The target is NADH dehydrogenase [ubiquinone] 1 alpha subcomplex subunit 2 from Trichogramma: MAAIRLGSKIKELRILLCSQSKSSEGARNFIEENYVNLKQAHPNVPILVRECLKIEPRIYVRAEQGKESWLSIGSMSSTDIAQKLQKAASEE

The starting binder is an antibody Fv, numbered sequentially along each chain: VH: QVQLVQSEAEVKKPGSSVKVSCKASGGTINDYLISWVRQAPGQGLEWMGGIIQAEDSINYAQKFQGRVTITADKSTSTAYMELSSLRSEDTAVYYCARGGDNDEPELDLALAYWGQGTLVTVSS VL: DIQMTQSPSSLSASVGDRVTITCRASQSIYTKLNWYQQKPGKAPKLLIYAASKLQSGVPSRFSGSGSGTDFTLTISSLQPEDFATYYCQQNLTPLLTFGQGTKVEIK

Folding the sequences together gives this model.
């Protein structure tokens, strides 16, 4: 129910994951459950999803002034990913 | 099996810069996390920064922001760390380390392979 | 930054002892926690990744446990080659951070 709310300083998300691995299962579920709502809530924020075989899945969060960081999301549930992203992206 | 071979020990004067190289043999570096970690005499491990070249990801520890530059050359399988404005407290062994191979995703961002270390001594 | 605090800073133990080292993160890092062993004059060596998974070639007397903020490295029966310094390290974010280390010494 809780929609993810990105802070106004967030400019782009890149999500890298594996289409097959167990470690990316939560990441795949996170996208299925949250992508549309995120795009609807933040139509001006690009959300790029990329498949990489056997990768430890991660979310890159790009903010103002070219600041970018990744968050490792492997073996996390969709709910945990959402909560961690919310915390990482709610600050300016 | 990947091996990381670092450049030789260096003695530097305060105010100068040092550039340490880290060459991978038996594997590549551009698709992997390459981190630089230093250890001053008798001290613990201190992460300086890291690069994942294929993902355009470069990050530096706040303490070194502005003084450290990390690069990688995929054609030579060599990563570099340059530290400028050297001070005596920069005397340390500098290690490079690489993420694990693609057969285990959770090793991807762990430091599975380590170079032998490069001693940098900063003295007047 | 995510701070990692190890306990104890050092300990003395005998061959055959069970040794436990703890590591606490300043915020939840889930299972994104690695353990390294370092002997004097040598590069660190990865022992445990993902909090509890044993790296290839590491003896089974080493084990890791924990998730969230509290983690433990255990050596079930200390051997002469295990006298070293041990570090935990988080990789939830690109700003990797190490604990300050735990030196395991001969009693």
């Amino acid at each position: 129910m809780a929609a993810i709310r990105l802070g106004s300083k967030i400019k782009e998300l890149r999500i890298l994951l594996c289409s097959q691995s167990k470690s990316s299962e939560g990441a795949r579920n996170f996208i299925e459950e949250n992508y549309v709502n995120l795009k609807q809530a933040h139509p001006n924020v690009p959300i790029l999803v990329r498949e990489c075989l056997k990768i430890e899945p991660r979310i890159y969060v790009r903010a103002e002034q070219g600041k970018e960081s990744w968050l490792s999301i492997g073996s996390m549930s969709s709910t945990d990913i959402a909560q961690k992203l919310q915390k990482a992206a709610s600050e300016e | 099996q990947v091996q990381l071979v670092q450049s030789e020990a260096e003695v530097k004067k305060p105010g100068s810069s040092v550039k340490v190289s880290c060459k991978a043999s038996g594997g590549t570096i551009n698709d992997y996390l390459i981190s630089w970690v230093r250890q001053a005499p008798g001290q613990g491990l201190e992460w300086m920064g890291g690069i994942i070249q294929a993902e355009d990801s470069i990050n530096y520890a706040q303490k070194f922001q502005g003084r450290v530059t990390i690069t990688a050359d995929k054609s030579t399988s060599t990563a570099y760390m340059e530290l400028s404005s050297l001070r005596s407290e920069d005397t340390a062994v500098y290690y490079c380390a690489r993420g694990g191979d693609n057969d285990e995703p959770e090793l991807d961002l762990a430091l599975a392979y380590w170079g032998q270390g490069t001693l940098v001594t900063v003295s007047s | 930054d995510i701070q990692m605090t190890q306990s104890p800073s050092s300990l003395s133990a005998s061959v055959g002892d069970r040794v436990t080292i703890t590591c606490r993160a300043s915020q939840s890092i889930y299972t994104k926690l690695n353990w390294y062993q370092q002997k004097p004059g040598k590069a660190p060596k990865l022992l445990i990744y993902a909090a509890s998974k044993l790296q290839s070639g590491v003896p089974s007397r080493f084990s890791g446990s924990g998730s969230g903020t509290d983690f433990t490295l255990t050596i079930s029966s200390l051997q002469p080659e295990d006298f070293a310094t041990y570090y935990c390290q988080q990789n939830l974010t690109p700003l990797l951070t190490f604990g300050q280390g735990t030196k395991v010494e001969i009693k």

The site on the target spans strands bearing basic Arg14, Arg50 and Arg58 and aromatic Tyr60 and Trp70, loops around Glu56 and Met76, and a helix carrying Asp80 and Lys84. Every structure and outcome here comes from computation, with no measured affinity behind it. Each design is compared with the incumbent, the best design so far, which is initially the starting Fv.

The first design combines heavy-chain Asp56Arg and Ser57Tyr with light-chain Ser28Trp. Ser57 rests against target Tyr60, while Asp56 and Ser28 only graze target Glu68 and Lys84, respectively. Predicted affinity falls, and the swaps are dropped. Tyr57 reaches target Tyr60, Glu68, Ser69 and Trp70, and Trp28 stays peripheral, but Arg56 lies near target Arg14. Heavy-chain Glu55 trades its salt bridge with target Arg58 for one with Arg50, and both it and heavy-chain Glu106 lose hydrogen bonds. Charge repulsion may outweigh the added packing, though no swap is isolated.

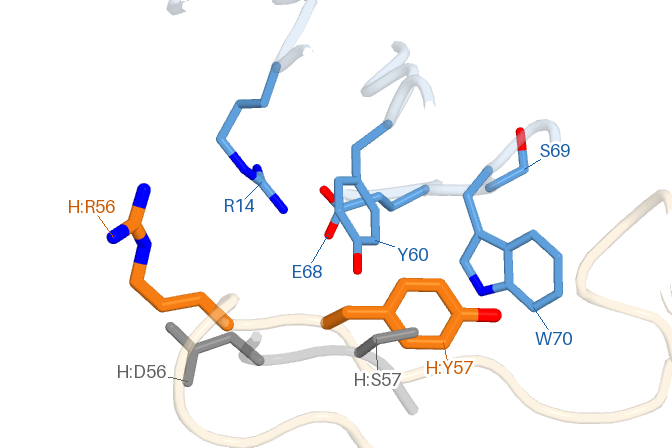
Heavy-chain Ser57Tyr and Asp56Arg are shown near target Arg14, Tyr60 and Trp70, with old side chains gray, new ones orange and target residues blue. In every panel, a dashed line is a polar contact in that particular model; the text follows the consensus of the predictions, so the two can differ.

The second design carries heavy-chain Asp56Leu, Glu106Gln and Leu109Phe. Asp56 skims target Glu68, Glu106 hydrogen-bonds to target Ser75, and Leu109 lies against target Glu56, Arg58 and Trp70. Computed binding goes down sharply, so the incumbent stays. No reliable complex emerges. Removing two acids near a largely basic site could be costly, but the swaps' effects cannot be separated.

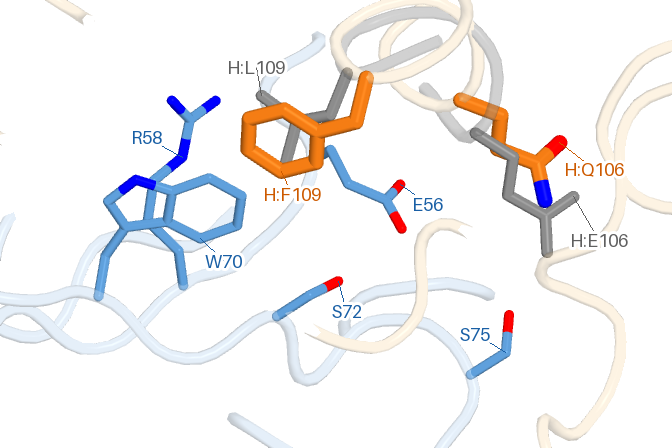
Heavy-chain Leu109Phe and Glu106Gln appear with target Glu56, Arg58, Trp70 and Ser75.

Next, heavy-chain Asn59Asp and Leu109Phe accompany light-chain Tyr30Gly. Asn59 brushes target Glu68 and Trp70, Leu109 has the contacts just described, and Tyr30 covers target Met76, Asp80 and Lys84. The combination is predicted to be severely damaging and is discarded. Its placement on the target is uncertain. Glycine cannot replace the packing of a ring, which is one plausible contributor.

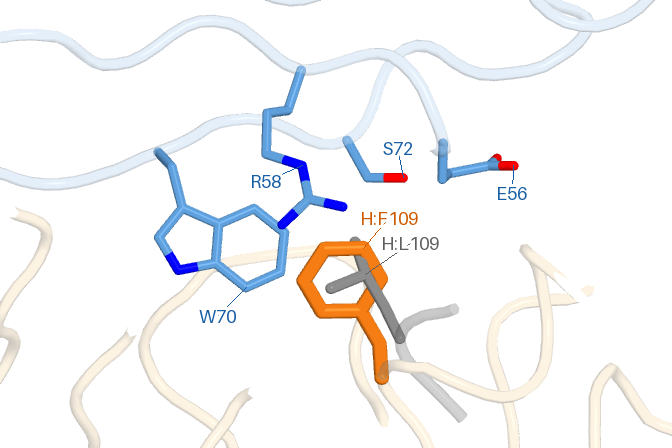
Heavy-chain Leu109Phe is drawn beside target Glu56, Arg58, Trp70 and Ser72.

The fourth design joins heavy-chain Ser57Val and Asn102Tyr to light-chain Leu92Gln. Ser57 meets target Tyr60 and Asn102 just reaches target Lys54. Leu92 leans on target Leu71 and shares a backbone hydrogen bond with target Ser72. Predicted affinity falls steeply, leaving the incumbent in place. There is no trustworthy pose to inspect. Polar glutamine may be a poor partner for target Leu71, although either heavy-chain swap could also be responsible.

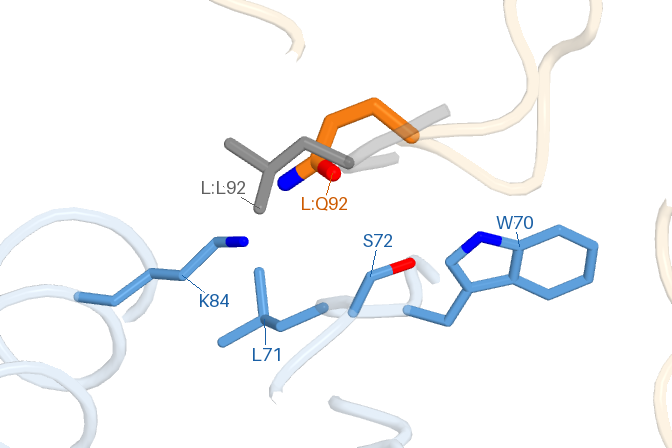
Light-chain Leu92Gln is shown with target Trp70, Leu71, Ser72 and Lys84.

Heavy-chain Pro105Val alters a CDR-H3 residue that sits against target Lys54. Computed binding goes down, and proline stays. Valine keeps that contact, adds target Ile55 and forms a backbone hydrogen bond with target Glu56, but heavy-chain Glu106 now lies close to that same acid. Repulsion, or the loss of proline's rigidity, may cost more than the new contacts return.

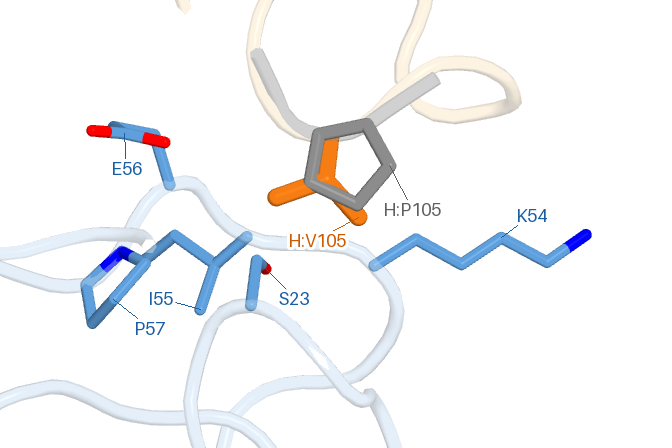
Heavy-chain Pro105Val appears beside target Lys54, Ile55 and Glu56.

Heavy-chain Ile58Thr changes a CDR-H2 residue with no persistent target contact. The swap is predicted to be highly damaging and is not kept. Threonine makes no lasting contact either, so the interface does not explain the result. Isoleucine may help support the loop from within the antibody.

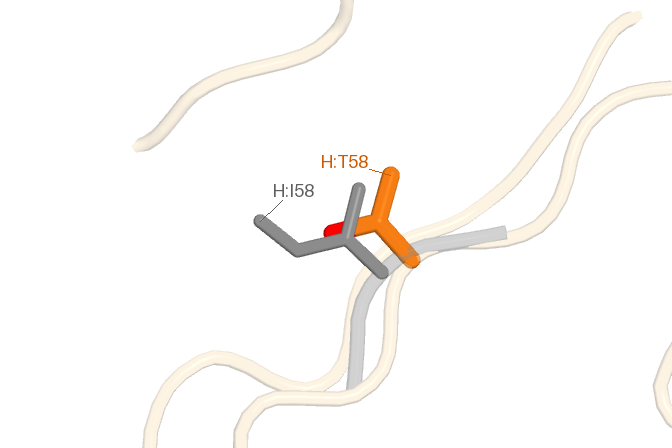
Heavy-chain Ile58Thr is shown with no target residue near enough to draw.

Light-chain Tyr30Arg replaces the CDR-L1 ring lying across target Met76, Asp80 and Lys84. Predicted affinity falls a long way, and tyrosine is retained. The variant has no dependable pose. Arginine could in principle pair with target Asp80, but it also brings positive charge toward Lys84, and a ring probably suits the nonpolar parts of methionine and lysine better.

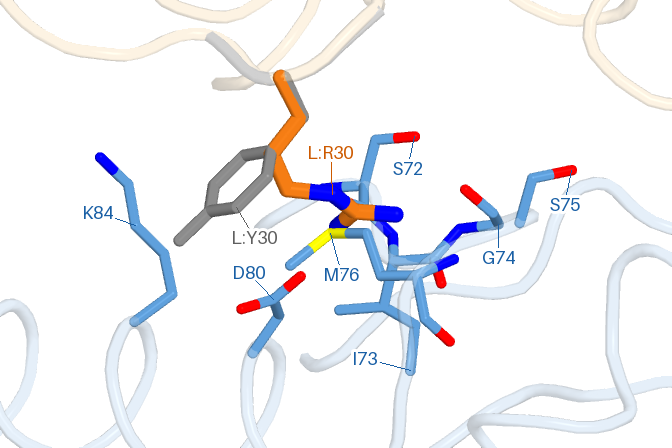
Light-chain Tyr30Arg is laid onto the earlier design's pose near target Met76, Asp80 and Lys84.

Light-chain Lys32Asp changes a residue that forms a salt bridge with target Glu56, touches Ser72 and hydrogen-bonds to the Gly74 backbone. Computed binding goes down heavily, so lysine remains. The new geometry is unresolved, but the likely reason is simple: aspartate is short, cannot donate that hydrogen bond and would repel target Glu56.

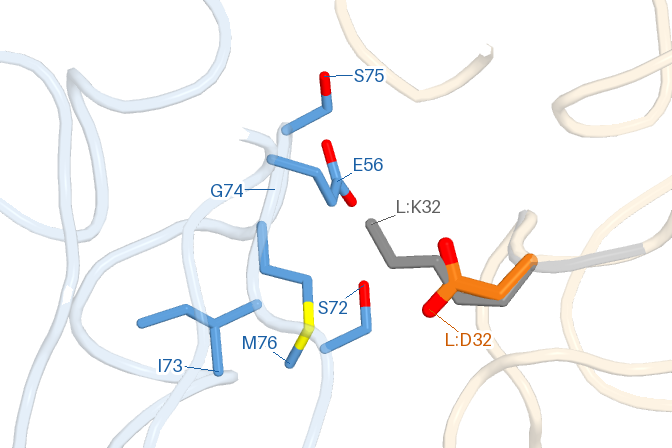
Light-chain Lys32Asp is overlaid on the earlier design's pose with target Glu56, Ser72 and Gly74.

Heavy-chain Leu109Phe now comes alone, at the position touching target Glu56, Arg58 and Trp70. It is predicted to be tolerated, with essentially no change, and the incumbent keeps leucine. Phenylalanine holds those contacts and adds target Ser72, while heavy-chain Glu55 and Pro105 gain some packing. The position apparently has room for a larger hydrophobe without rewarding it. The losses in the second and third designs therefore probably involve their other swaps.

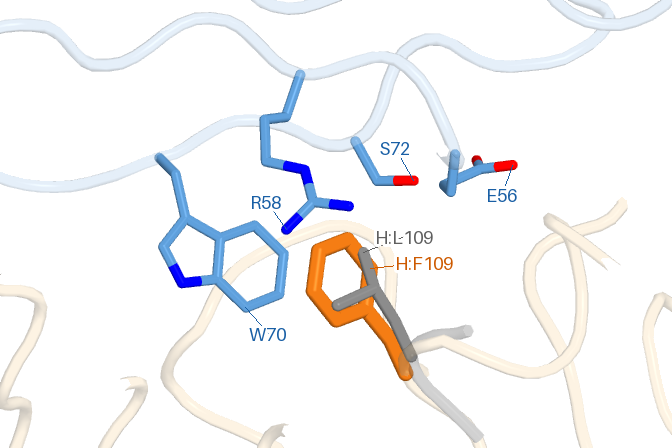
Heavy-chain Leu109Phe is shown among target Glu56, Arg58, Trp70 and Ser72.

The tenth design combines heavy-chain Pro105Arg with light-chain Lys32Gln and Asn91Trp. Pro105 abuts target Lys54, Lys32 pairs with target Glu56, and Asn91 lightly contacts target Trp70 and Ser72. Together the swaps are predicted to be very damaging, and none is kept. No convincing complex is found. Possible causes include the missing lysine charge, an arginine near target Lys54 and crowding by tryptophan.

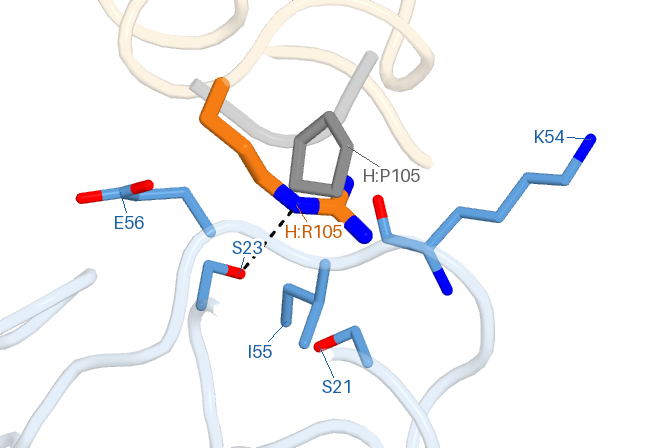
Heavy-chain Pro105Arg is drawn with target Lys54, Ile55 and Glu56.

Heavy-chain Leu109Gln puts an amide where leucine meets target Glu56, Arg58 and Trp70. Predicted affinity falls sharply, and the incumbent stands. The variant cannot be placed with confidence. Since leucine and phenylalanine fare alike, this position probably needs a nonpolar surface against target Trp70 more than an exact shape.

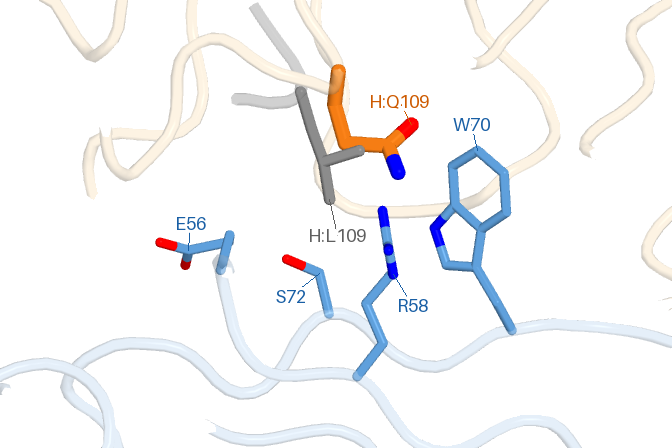
Heavy-chain Leu109Gln appears with target Glu56, Arg58, Trp70 and Ser72.

The twelfth design joins heavy-chain Asn30Tyr to light-chain Asn91Ser and Pro94Ala. Asn30 has no regular target contact, Asn91 grazes target Trp70 and Ser72, and Pro94 rests on target Ser69 and Trp70. Computed binding goes up, and all three swaps enter the new incumbent. Tyr30 of the heavy chain and light-chain Ser91 engage the target no more than their predecessors, whereas Ala94 keeps proline's contacts and adds a backbone hydrogen bond to target Trp70. Light-chain Lys32 also gains a hydrogen bond to target Ser72, and heavy-chain Leu109 loses touch with target Arg58. Alanine has the backbone NH that proline lacks, an appealing explanation, although this design cannot assign the credit.

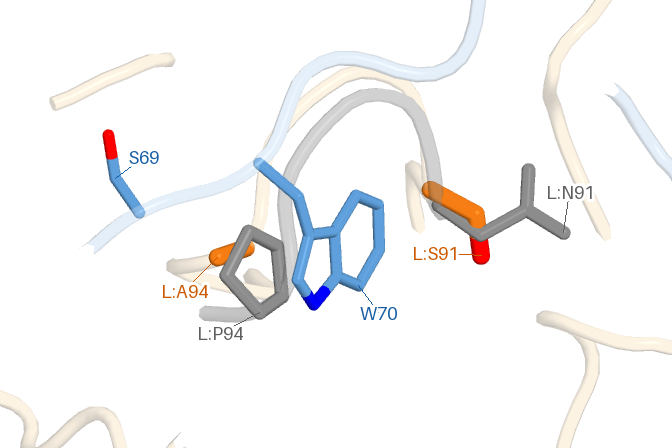
Light-chain Pro94Ala and Asn91Ser are shown beside target Ser69 and Trp70.

Light-chain Ala94Pro then restores proline where alanine contacts target Ser69 and Trp70 and bonds to the latter's backbone. The reversal is predicted to be severely damaging, so alanine stays. No reliable pose remains. This isolates position 94 and supports a role for its backbone hydrogen bond. The starting Fv does adopt a pose with proline, however, so the size of the penalty may depend on the two accompanying swaps.

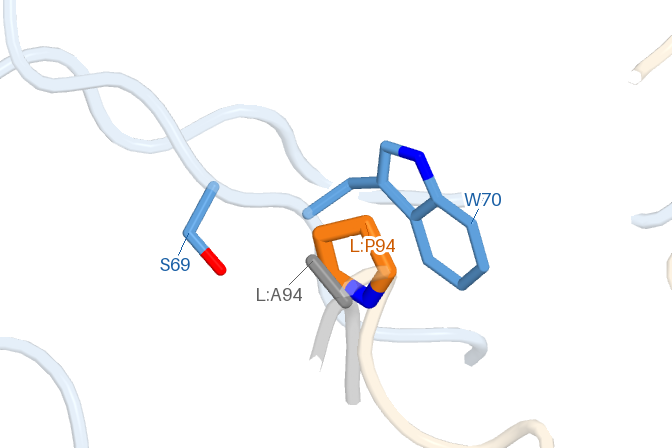
Light-chain Ala94Pro is drawn next to target Ser69 and Trp70.

The fourteenth design carries heavy-chain Glu55Tyr and Ser57Val with light-chain Leu92Tyr. In the incumbent, Glu55 forms salt bridges with target Arg14 and Arg50 and, like Ser57, touches target Tyr60. Leu92 contacts target Leu71 and Lys84 and bonds to the Ser72 backbone. Computed binding goes down steeply, and the swaps are dropped. The arrangement of the complex is uncertain. Tyrosine cannot preserve the salt bridges, which seems a likely cost, but the other swaps may contribute.

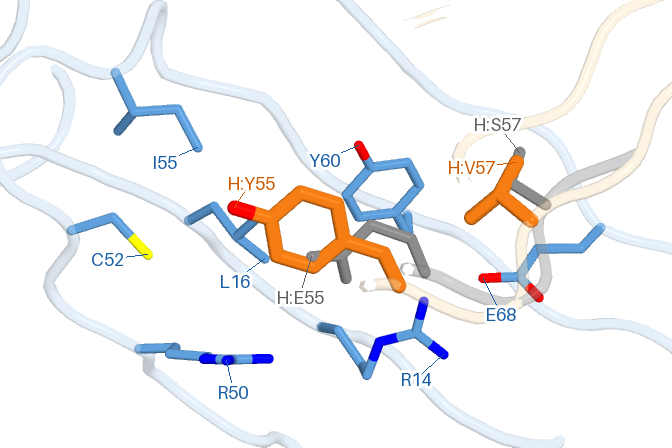
Heavy-chain Glu55Tyr and Ser57Val appear with target Arg14, Arg50 and Tyr60.

Heavy-chain Asn102Gly removes a CDR-H3 side chain that only brushes target Lys54 and Ile55. The swap is predicted to be advantageous and joins the incumbent. Glycine has no stable target contact, so its own interactions do not explain the gain. Its flexibility may help the loop settle, and in the resulting model neighboring heavy-chain Asp103 forms a salt bridge with target Lys54.

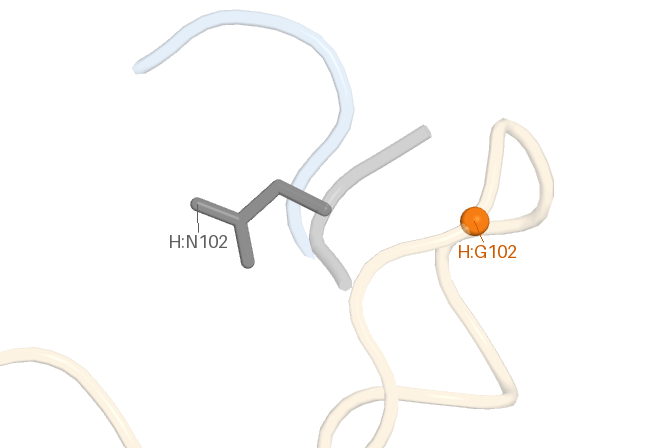
Heavy-chain Asn102Gly is shown with the old binder laid onto the new pose and no target residue close enough to draw.

The best design overall carries heavy-chain Asn30Tyr and Asn102Gly with light-chain Asn91Ser and Pro94Ala. Its interface is modelled with confidence, and its predicted binding is far better than at the start. Its sequence is: VH: QVQLVQSEAEVKKPGSSVKVSCKASGGTIYDYLISWVRQAPGQGLEWMGGIIQAEDSINYAQKFQGRVTITADKSTSTAYMELSSLRSEDTAVYYCARGGDGDEPELDLALAYWGQGTLVTVSS VL: DIQMTQSPSSLSASVGDRVTITCRASQSIYTKLNWYQQKPGKAPKLLIYAASKLQSGVPSRFSGSGSGTDFTLTISSLQPEDFATYYCQQSLTALLTFGQGTKVEIK

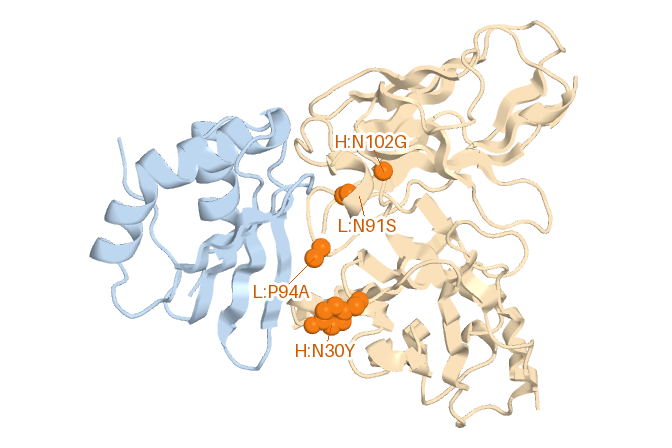
The whole final complex shows the target in pale blue and the binder in pale orange, with side chains that differ from the start as orange spheres.

The predictions favor a binder whose CDR-L3 pairs backbone to backbone with the target strand at Trp70 and Ser72, through light-chain positions 94 and 92. Position 94 does better with alanine's free NH than with proline. Single swaps also support an aromatic side chain at light-chain 30 against target Met76 and Lys84, lysine at light-chain 32 facing target Glu56, and leucine or phenylalanine at heavy-chain 109 against target Trp70. Light-chain Leu92 and acidic heavy-chain Glu55 look worth keeping, though they are changed only in combinations. Heavy-chain Asp103 and Asp108, paired with target Lys54 and Arg58, are supported by modelled contacts alone. Elsewhere in the heavy chain, the predictions favor Ile58, Gly102 and Pro105, perhaps for loop shape. They argue against placing like charges near target Arg14 or Glu56, making hydrophobic contacts polar, and assuming that extra contacts will raise predicted affinity.